# Mutating a helical minibinder against a biotin carboxyl carrier protein

The starting design is an 81-residue minibinder that lays two of its three helices across strands and loops of its target, the biotin carboxyl carrier protein subunit of a gammaproteobacterial acetyl-CoA carboxylase.

Target sequence: QHDIESHIAGNLWQVSVAEGTRVEAGDVLVILESMKMEIPLTAPVAGVVKEVRAQPGSPVRAGQRVVVIEEV

Starting design: SRRARRVRKALDLVENLARERVERVRAAGGGSVSREEIEDIFALHSEAARYVLRALGLSEEEEERIRRRDFGRASERVLAQ

Predicted structure:
Amino acid sequence: QHDIESHIAGNLWQVSVAEGTRVEAGDVLVILESMKMEIPLTAPVAGVVKEVRAQPGSPVRAGQRVVVIEEV
Amino acid sequence: SRRARRVRKALDLVENLARERVERVRAAGGGSVSREEIEDIFALHSEAARYVLRALGLSEEEEERIRRRDFGRASERVLAQ
């Protein structure tokens, strides 16, 4: 099981996946907005999204867990 | 070259985000977007690529070298359209 954490503070701009979505390594999970940038947070491994812990428009802190993936 | 494929995928992803942002700015500006706006968007997305490449485990030196090589021409391709 992989906890996908934001490494920067910002806002969650887009959520690209839902619980149950199958992803491959490198697939976009969410897009953060920070420092005027649109920063994609991607899957480190192939797996299934088990949890999405934030919604668009909400603030995100550095180290905050935003997605949980169960590796297949 | 699994690492090379992941780097390419990450760069394509960030470039696509830049292109999408150009189109959002174009729509907001009544169908036009200036060269300066396009260049600024791509400069911002070049910086954003640092975060994605570092998540792949690249050193700061490696990611900067790749970014300069690959993003140095991306805005020109959009401007040529």
């Amino acid at each position: 099981q992989h906890d996908i954490e934001s490494h920067i503070a910002g806002n969650l701009w887009q959520v690209s996946v839902a619980e149950g979505t199958r992803v491959e390594a490198g697939d976009v999970l969410v897009i953060l907005e920070s420092m005027k940038m649109e920063i994609p947070l991607t899957a480190p491994v192939a797996g299934v999204v088990k949890e999405v812990r934030a919604q668009p428009g909400s603030p995100v802190r550095a180290g905050q867990r935003v997605v949980v993936i169960e590796e297949v | 070259s699994r690492r090379a494929r992941r780097v390419r995928k990450a760069l394509d992803l960030v470039e696509n985000l830049a292109r999408e942002r150009v189109e959002r700015v174009r729509a907001a500006g009544g169908g036009s977007v200036s060269r300066e706006e396009i260049e600024d968007i791509f400069a911002l997305h070049s910086e954003a690529a640092r975060y994605v490449l570092r998540a792949l485990g690249l050193s700061e030196e490696e990611e900067e070298r790749i970014r300069r090589r690959d993003f140095g021409r991306a805005s020109e391709r959009v401007l040529a359209q």

On binder helix 1, Lys9 reaches the target's Ala25–Asp27 loop, while Leu13, Val14 and Leu17 cover target Val28, Ile31 and Pro40. Arg21 and Arg24 form salt bridges with target Glu38. Helix 2 contributes Leu44, Ala48, Tyr51 and Val52, mostly along target Lys36–Pro40.

All structures and outcomes here come from prediction, with no affinity measured. Residues belong to the binder unless marked as the target's.

## Glu47→Leu + Ala48→Gly

Both positions face target Met37, which Glu47 grazes and Ala48 rests against. The pair is computed to be unfavorable. Leu47 finds no lasting partner, Gly48 only brushes the surface, and Lys9 loses its hydrogen bond. Glycine may cost both packing and helix stability, though its effect is not isolated.

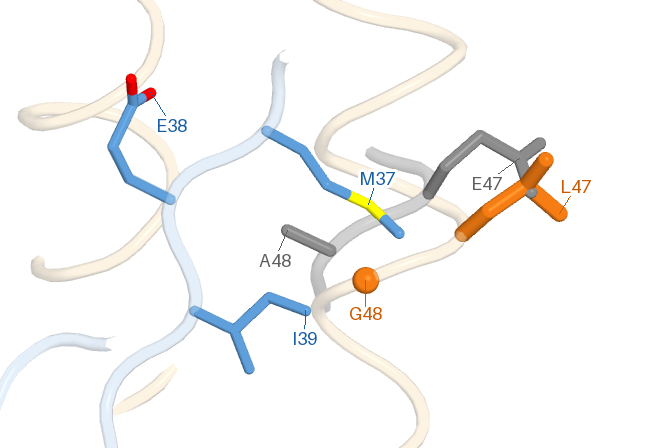
Glu47→Leu + Ala48→Gly, with old side chains gray, new ones orange, and target Met37, Glu38 and Ile39 blue. Each close-up shows one of several predicted models, with close polar atoms joined by dashes; the discussion ignores those that don't recur across predictions.

## Arg6→Leu

Arg6, early in helix 1, lightly touches target Ala25 and Pro44. The variant scores far below the starting design and cannot be placed reliably on the target. Such sparse contacts do not explain so large a drop.

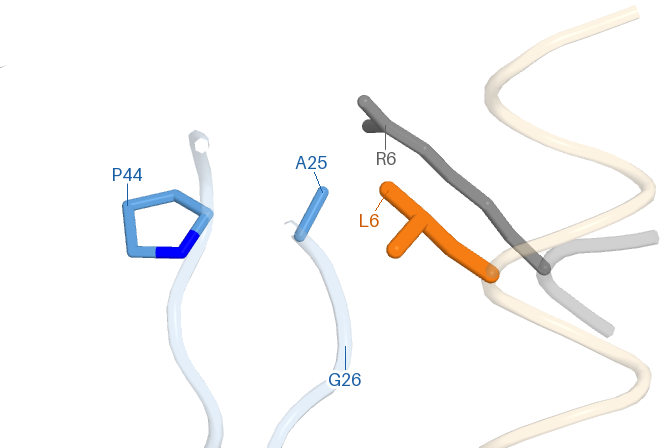
Arg6→Leu overlaid on the earlier pose, near target Ala25, Gly26 and Pro44.

## Leu44→Val + Tyr51→Met

Leu44 lies against target Lys36 and Met37, and Tyr51 against target His7, Ile8, Met37 and Ile39. The predicted effect is strongly negative, leaving no dependable binding mode. Losing the broad aromatic ring is a plausible cause, but valine's poor helix propensity could contribute.

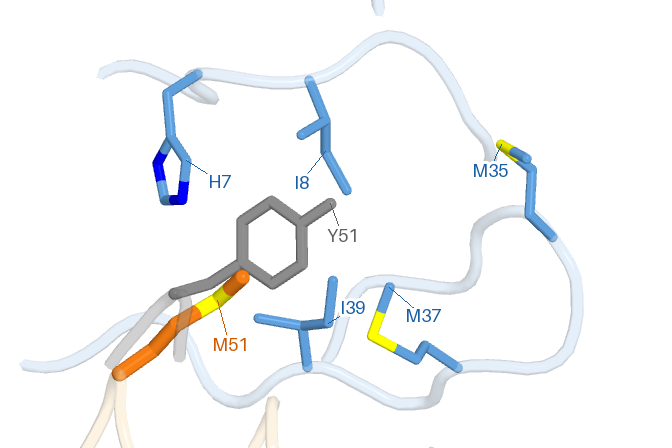
Tyr51→Met among target His7, Ile8, Met37 and Ile39.

## Tyr51→Phe

This mutation removes just the hydroxyl from the ring occupying that same patch. It scores below the starting design. Phe51 keeps only target Ile39, while Lys9's hydrogen bond and Arg21's salt bridge disappear. The hydroxyl may help seat the ring, although no hydrogen bond is evident for it.

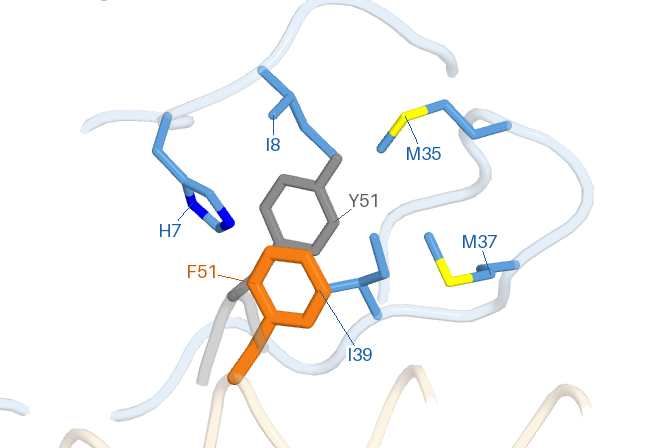
Tyr51→Phe beside target His7, Ile8, Met37 and Ile39.

## Leu17→Phe

Leu17 sits midway along helix 1, against target Ile31 and Pro40. Phenylalanine is computed to be highly unfavorable, and no convincing complex emerges. The site probably suits leucine's shape and lacks room for a rigid ring.

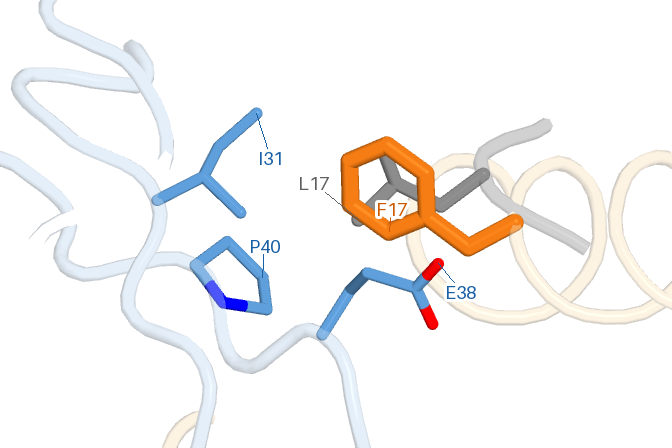
Leu17→Phe facing target Ile31, Glu38 and Pro40.

## His45→Gln

His45, on helix 2, barely reaches target Glu38. The predicted effect is positive, and this variant becomes the current lead. Gln45 lies against that glutamate and hydrogen-bonds to its backbone, while Leu13 loses target Pro40. The flexible amide seems to reach the strand backbone more readily.

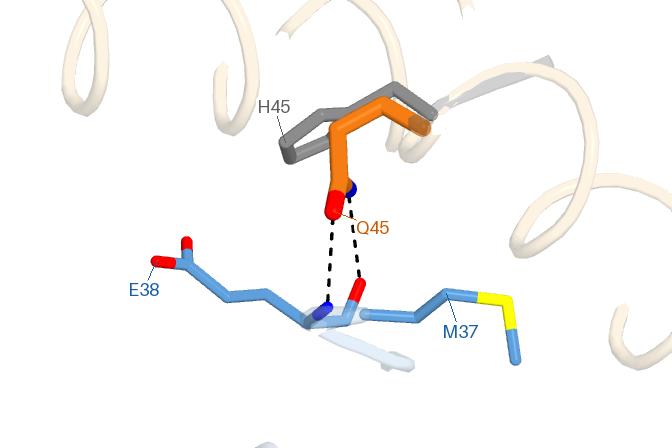
His45→Gln next to target Met37 and Glu38.

## Leu44→Arg + Gln45→His

In the current lead, Leu44 touches target Lys36 and Gln45 holds the backbone of target Glu38. The variant scores about level and is not kept. Arg44 hydrogen-bonds to the backbone of target Met35, and His45 here bonds to both backbone and side chain of target Glu38. Lys9 loses its hydrogen bond, perhaps offsetting these gains.

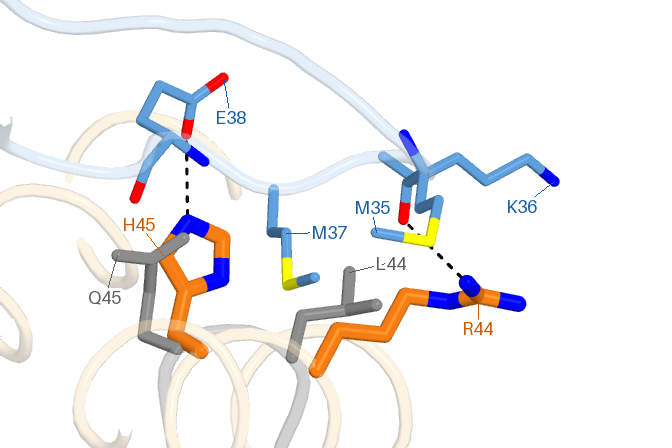
Leu44→Arg + Gln45→His along target Met35 to Glu38.

## Lys9→Ile + Arg21→Tyr

Lys9 and Arg21 each supply a salt bridge, to target Asp27 and Glu38 respectively, and a hydrogen bond, to the backbones of target Ala25 and Lys36. Replacing both scores far below the current lead, with no trustworthy placement. Removing two positive charges opposite acidic residues is the likely cost, though their shares are unknown.

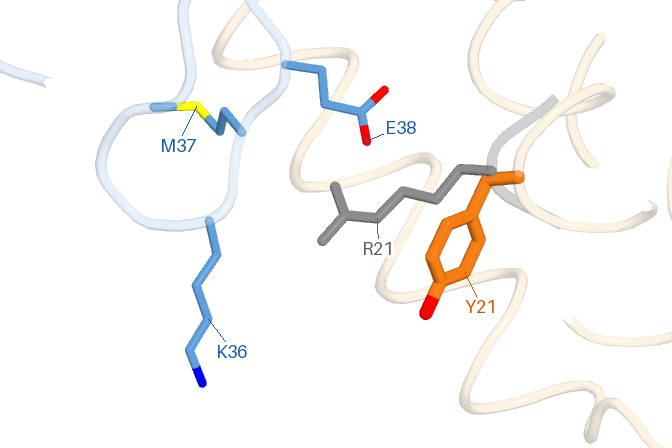
Arg21→Tyr overlaid on the earlier pose, by target Lys36, Met37 and Glu38.

## Val25→Ala + Gln45→His

Val25 has no persistent target contact, whereas Gln45 bonds to target Glu38. The predicted effect is negative. His45 only skims the glutamate, as it did at the start, which supports a role for the backbone hydrogen bond. A contribution from Ala25 cannot be excluded.

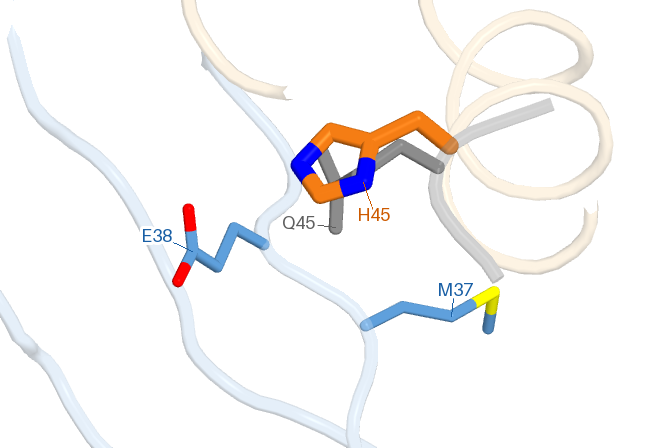
Gln45→His beside target Met37 and Glu38.

## Arg6→Leu in the Gln45 background

In the current lead, Arg6 rests against target Ala25. Leucine is computed to be strongly unfavorable in this setting too. The binder's position becomes uncertain, and the local contacts offer little explanation.

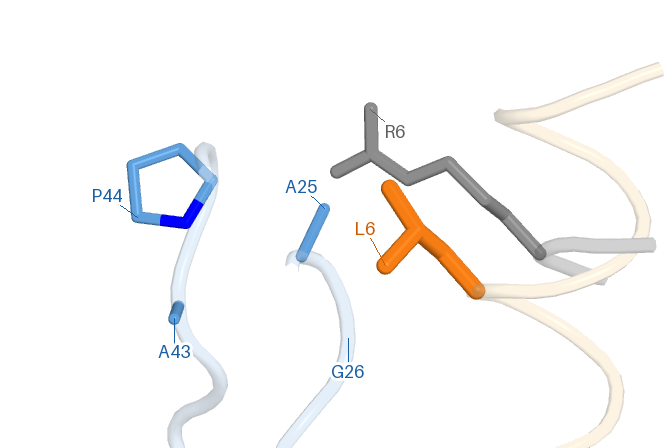
Arg6→Leu near target Ala25, Gly26, Ala43 and Pro44.

## Leu44→Phe + Gln45→His

These mutations put rings in place of the side chains touching target Lys36 and Glu38. The variant scores far below the current lead and has no well-defined docking. Since His45 is compatible with docking elsewhere, suspicion falls on Phe44 or the combination.

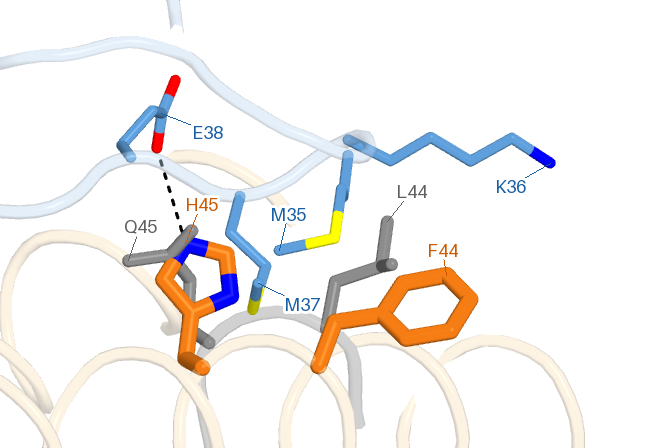
Leu44→Phe + Gln45→His opposite target Met35 to Glu38.

## Leu44→Ala + Ser75→Ala

Leu44 contacts target Lys36, while Ser75 on helix 3 has no stable target partner. The pair is computed to be favorable and becomes the current lead. Ala44 still touches target Lys36, although Arg21 loses its salt bridge. No new contact explains the gain; alanine's helix preference might help at either site.

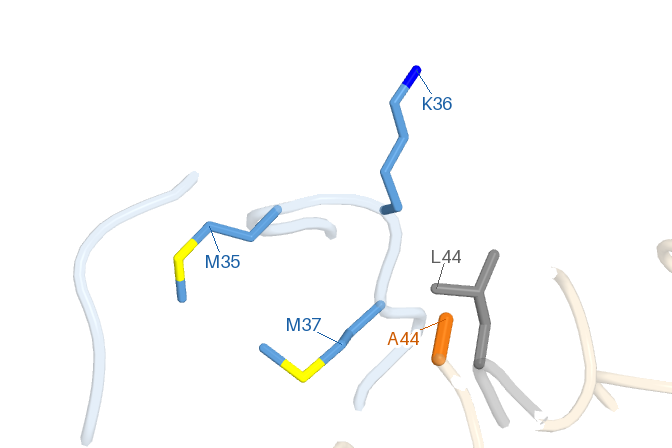
Leu44→Ala by target Met35, Lys36 and Met37.

## Arg21→Phe + Arg24→Gln

Arg21 hydrogen-bonds to the backbone of target Lys36, and Arg24 lies on target Trp13 while pairing with target Glu38. The predicted effect is severely negative, with no reliable arrangement of the complex. Neither replacement can form a salt bridge, so the glutamate presumably loses its charge partner.

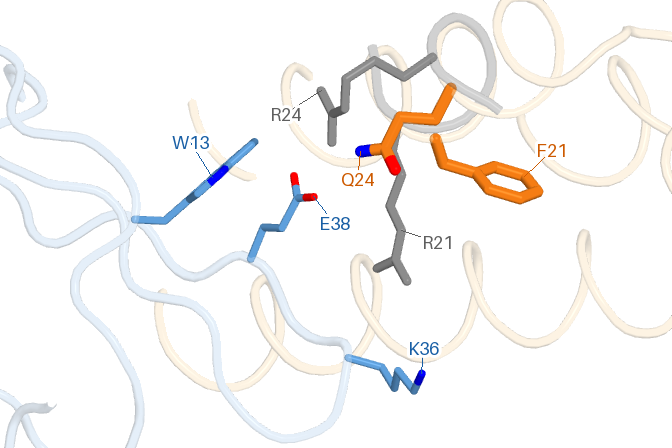
Arg21→Phe + Arg24→Gln overlaid on the earlier pose, with target Trp13, Lys36 and Glu38.

## Leu17→Thr

Leu17 now contacts target Ile31, Glu38 and Pro40. Threonine scores below the current lead. It loses the first contact and only grazes the other two, and the return of Arg21's salt bridge does not compensate. A short, polar side chain probably underfills this largely hydrophobic site.

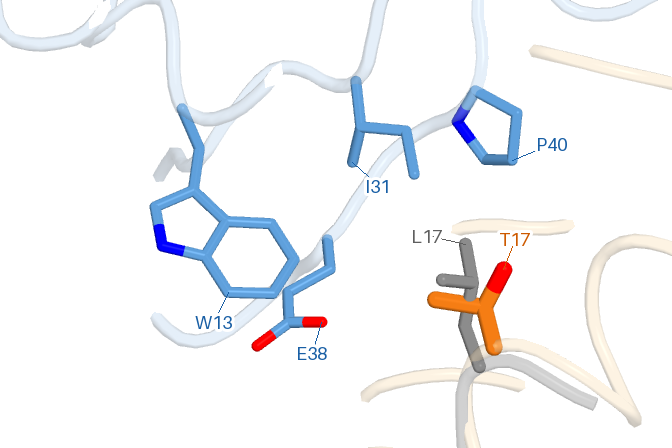
Leu17→Thr amid target Trp13, Ile31, Glu38 and Pro40.

## Leu13→Ile + Glu64→Leu

Leu13 touches target Val28, and Glu64 on helix 3 makes no sustained target contact. The predicted effect is positive, so both mutations join the current lead. Ile13 spans target Val28 and Pro40, and Ala48 gains target Ile39. Better hydrophobic fit is a reasonable inference, but Leu64 could also contribute indirectly.

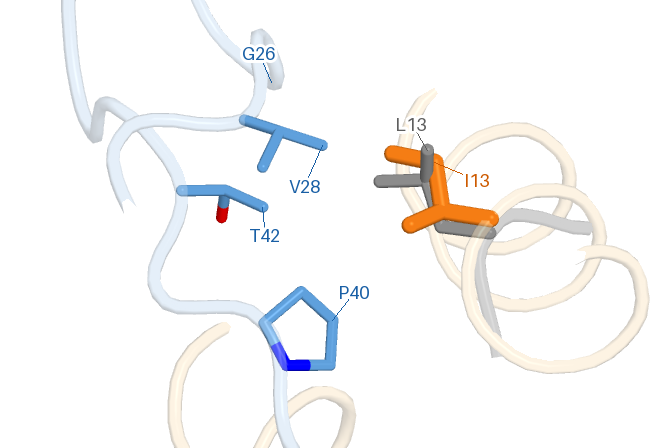
Leu13→Ile with target Gly26, Val28, Pro40 and Thr42.

## Arg6→Val

Arg6 still leans on target Ala25. Valine is computed to be unfavorable, making only glancing contact with target Ala25 and Gly26. It may be too short to reach the loop well.

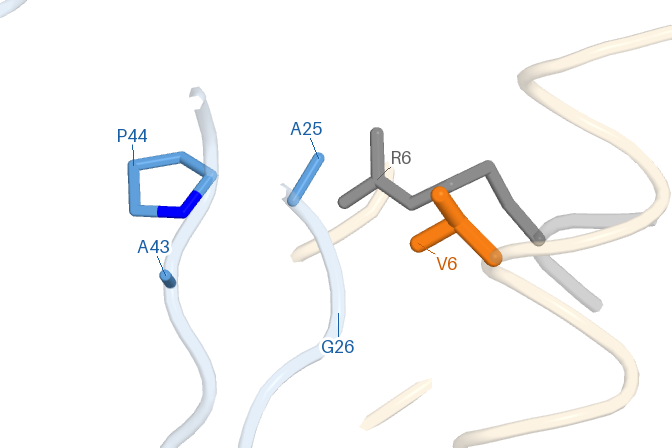
Arg6→Val near target Ala25, Gly26, Ala43 and Pro44.

## Val52→Pro + Ile66→Leu

Val52 on helix 2 meets target Pro40, while Ile66 on helix 3 has no regular target contact. The predicted effect is neutral, and the current lead stands. Pro52 only brushes target Pro40, and Arg6, Leu17 and Glu47 each lose a contact, apparently at little net cost.

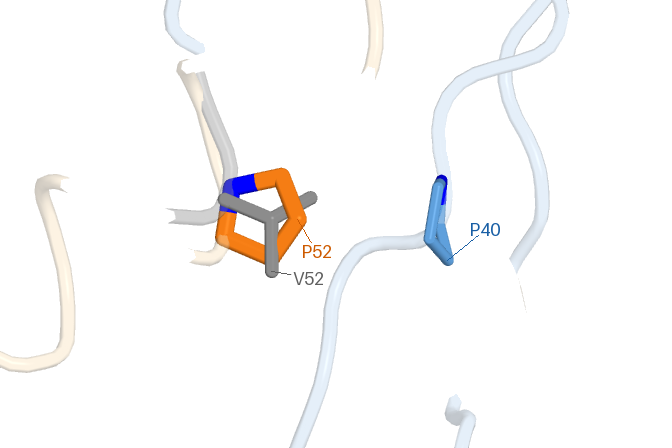
Val52→Pro opposite target Pro40.

## Arg6→Leu + Val52→Pro

The original side chains rest on target Ala25 and Pro40, respectively. This variant scores above the current lead and replaces it. Leu6 retains target Ala25, Pro52 barely meets target Pro40, and Leu17 and Glu47 each shed a contact. None of this explains the gain. Given Leu6's two earlier steep drops, its effect appears to depend on Pro52, the intervening mutations, or both.

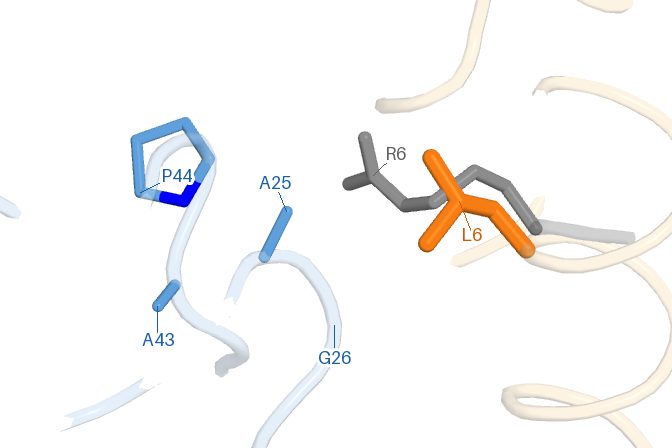
Arg6→Leu alongside target Ala25, Gly26, Ala43 and Pro44.

## Leu17→Lys + Tyr51→Phe

Leu17 sits against target Ile31 and Glu38, and Tyr51 covers target His7, Ile8, Met37 and Ile39. Together the mutations are computed to be very unfavorable, yielding no credible docked structure. A charge in leucine's hydrophobic site probably compounds the penalty seen with Phe51 alone.

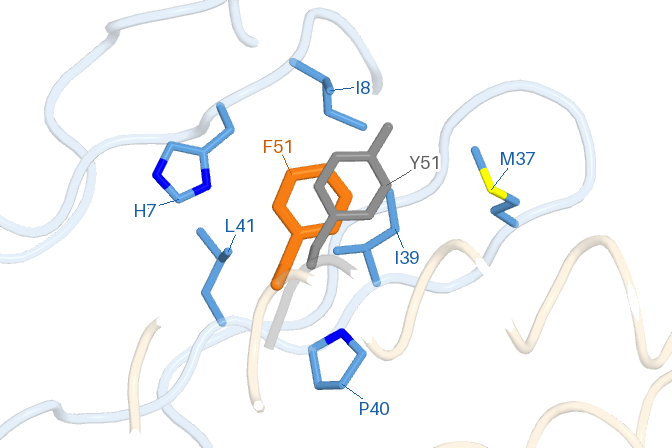
Tyr51→Phe among target His7, Ile8, Met37 and Ile39.

## The final design and what the target wants

The best design is the Arg6→Leu + Val52→Pro variant, which also carries Leu13→Ile, Leu44→Ala, His45→Gln, Glu64→Leu and Ser75→Ala. It scores far above the start, with a confidently predicted interface.

Final design: SRRARLVRKALDIVENLARERVERVRAAGGGSVSREEIEDIFAAQSEAARYPLRALGLSEEEELRIRRRDFGRAAERVLAQ

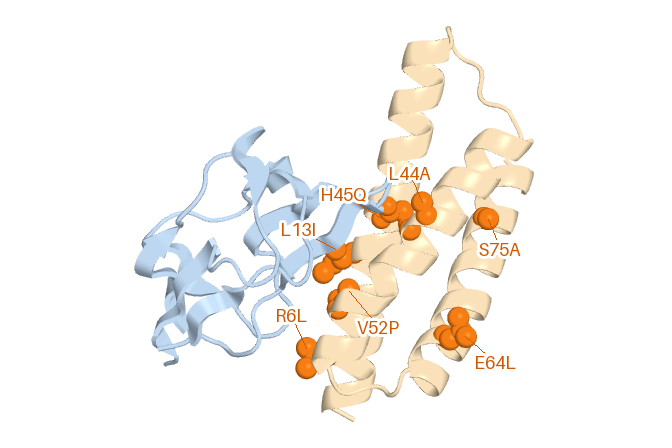
The final complex, with the target pale blue, the binder pale orange and side chains that differ from the start as orange spheres.

The predictions favor a closely fitted hydrophobic center: aliphatic Ile13, Val14 and Leu17 over target Val28, Pro40 and Ile31, small Ala48 against target Met37 and Ile39, and Tyr51 extending to target His7 and Ile8. Around it they favor positive side chains at 9, 21 and 24, serving target Asp27, Glu38 and nearby backbone, plus a residue at 45, such as glutamine, that hydrogen-bonds to the backbone of target Glu38.

They disfavor aromatic or short polar residues at 17 and removal of the Tyr51 hydroxyl. On the evidence of paired mutations only, they also argue against stripping the positive charges, or introducing Lys17, Phe44 or Gly48. Position 44 needs no large side chain, and leucine at 6 fares well only in the final combination, so it should not be assumed to transfer to another design.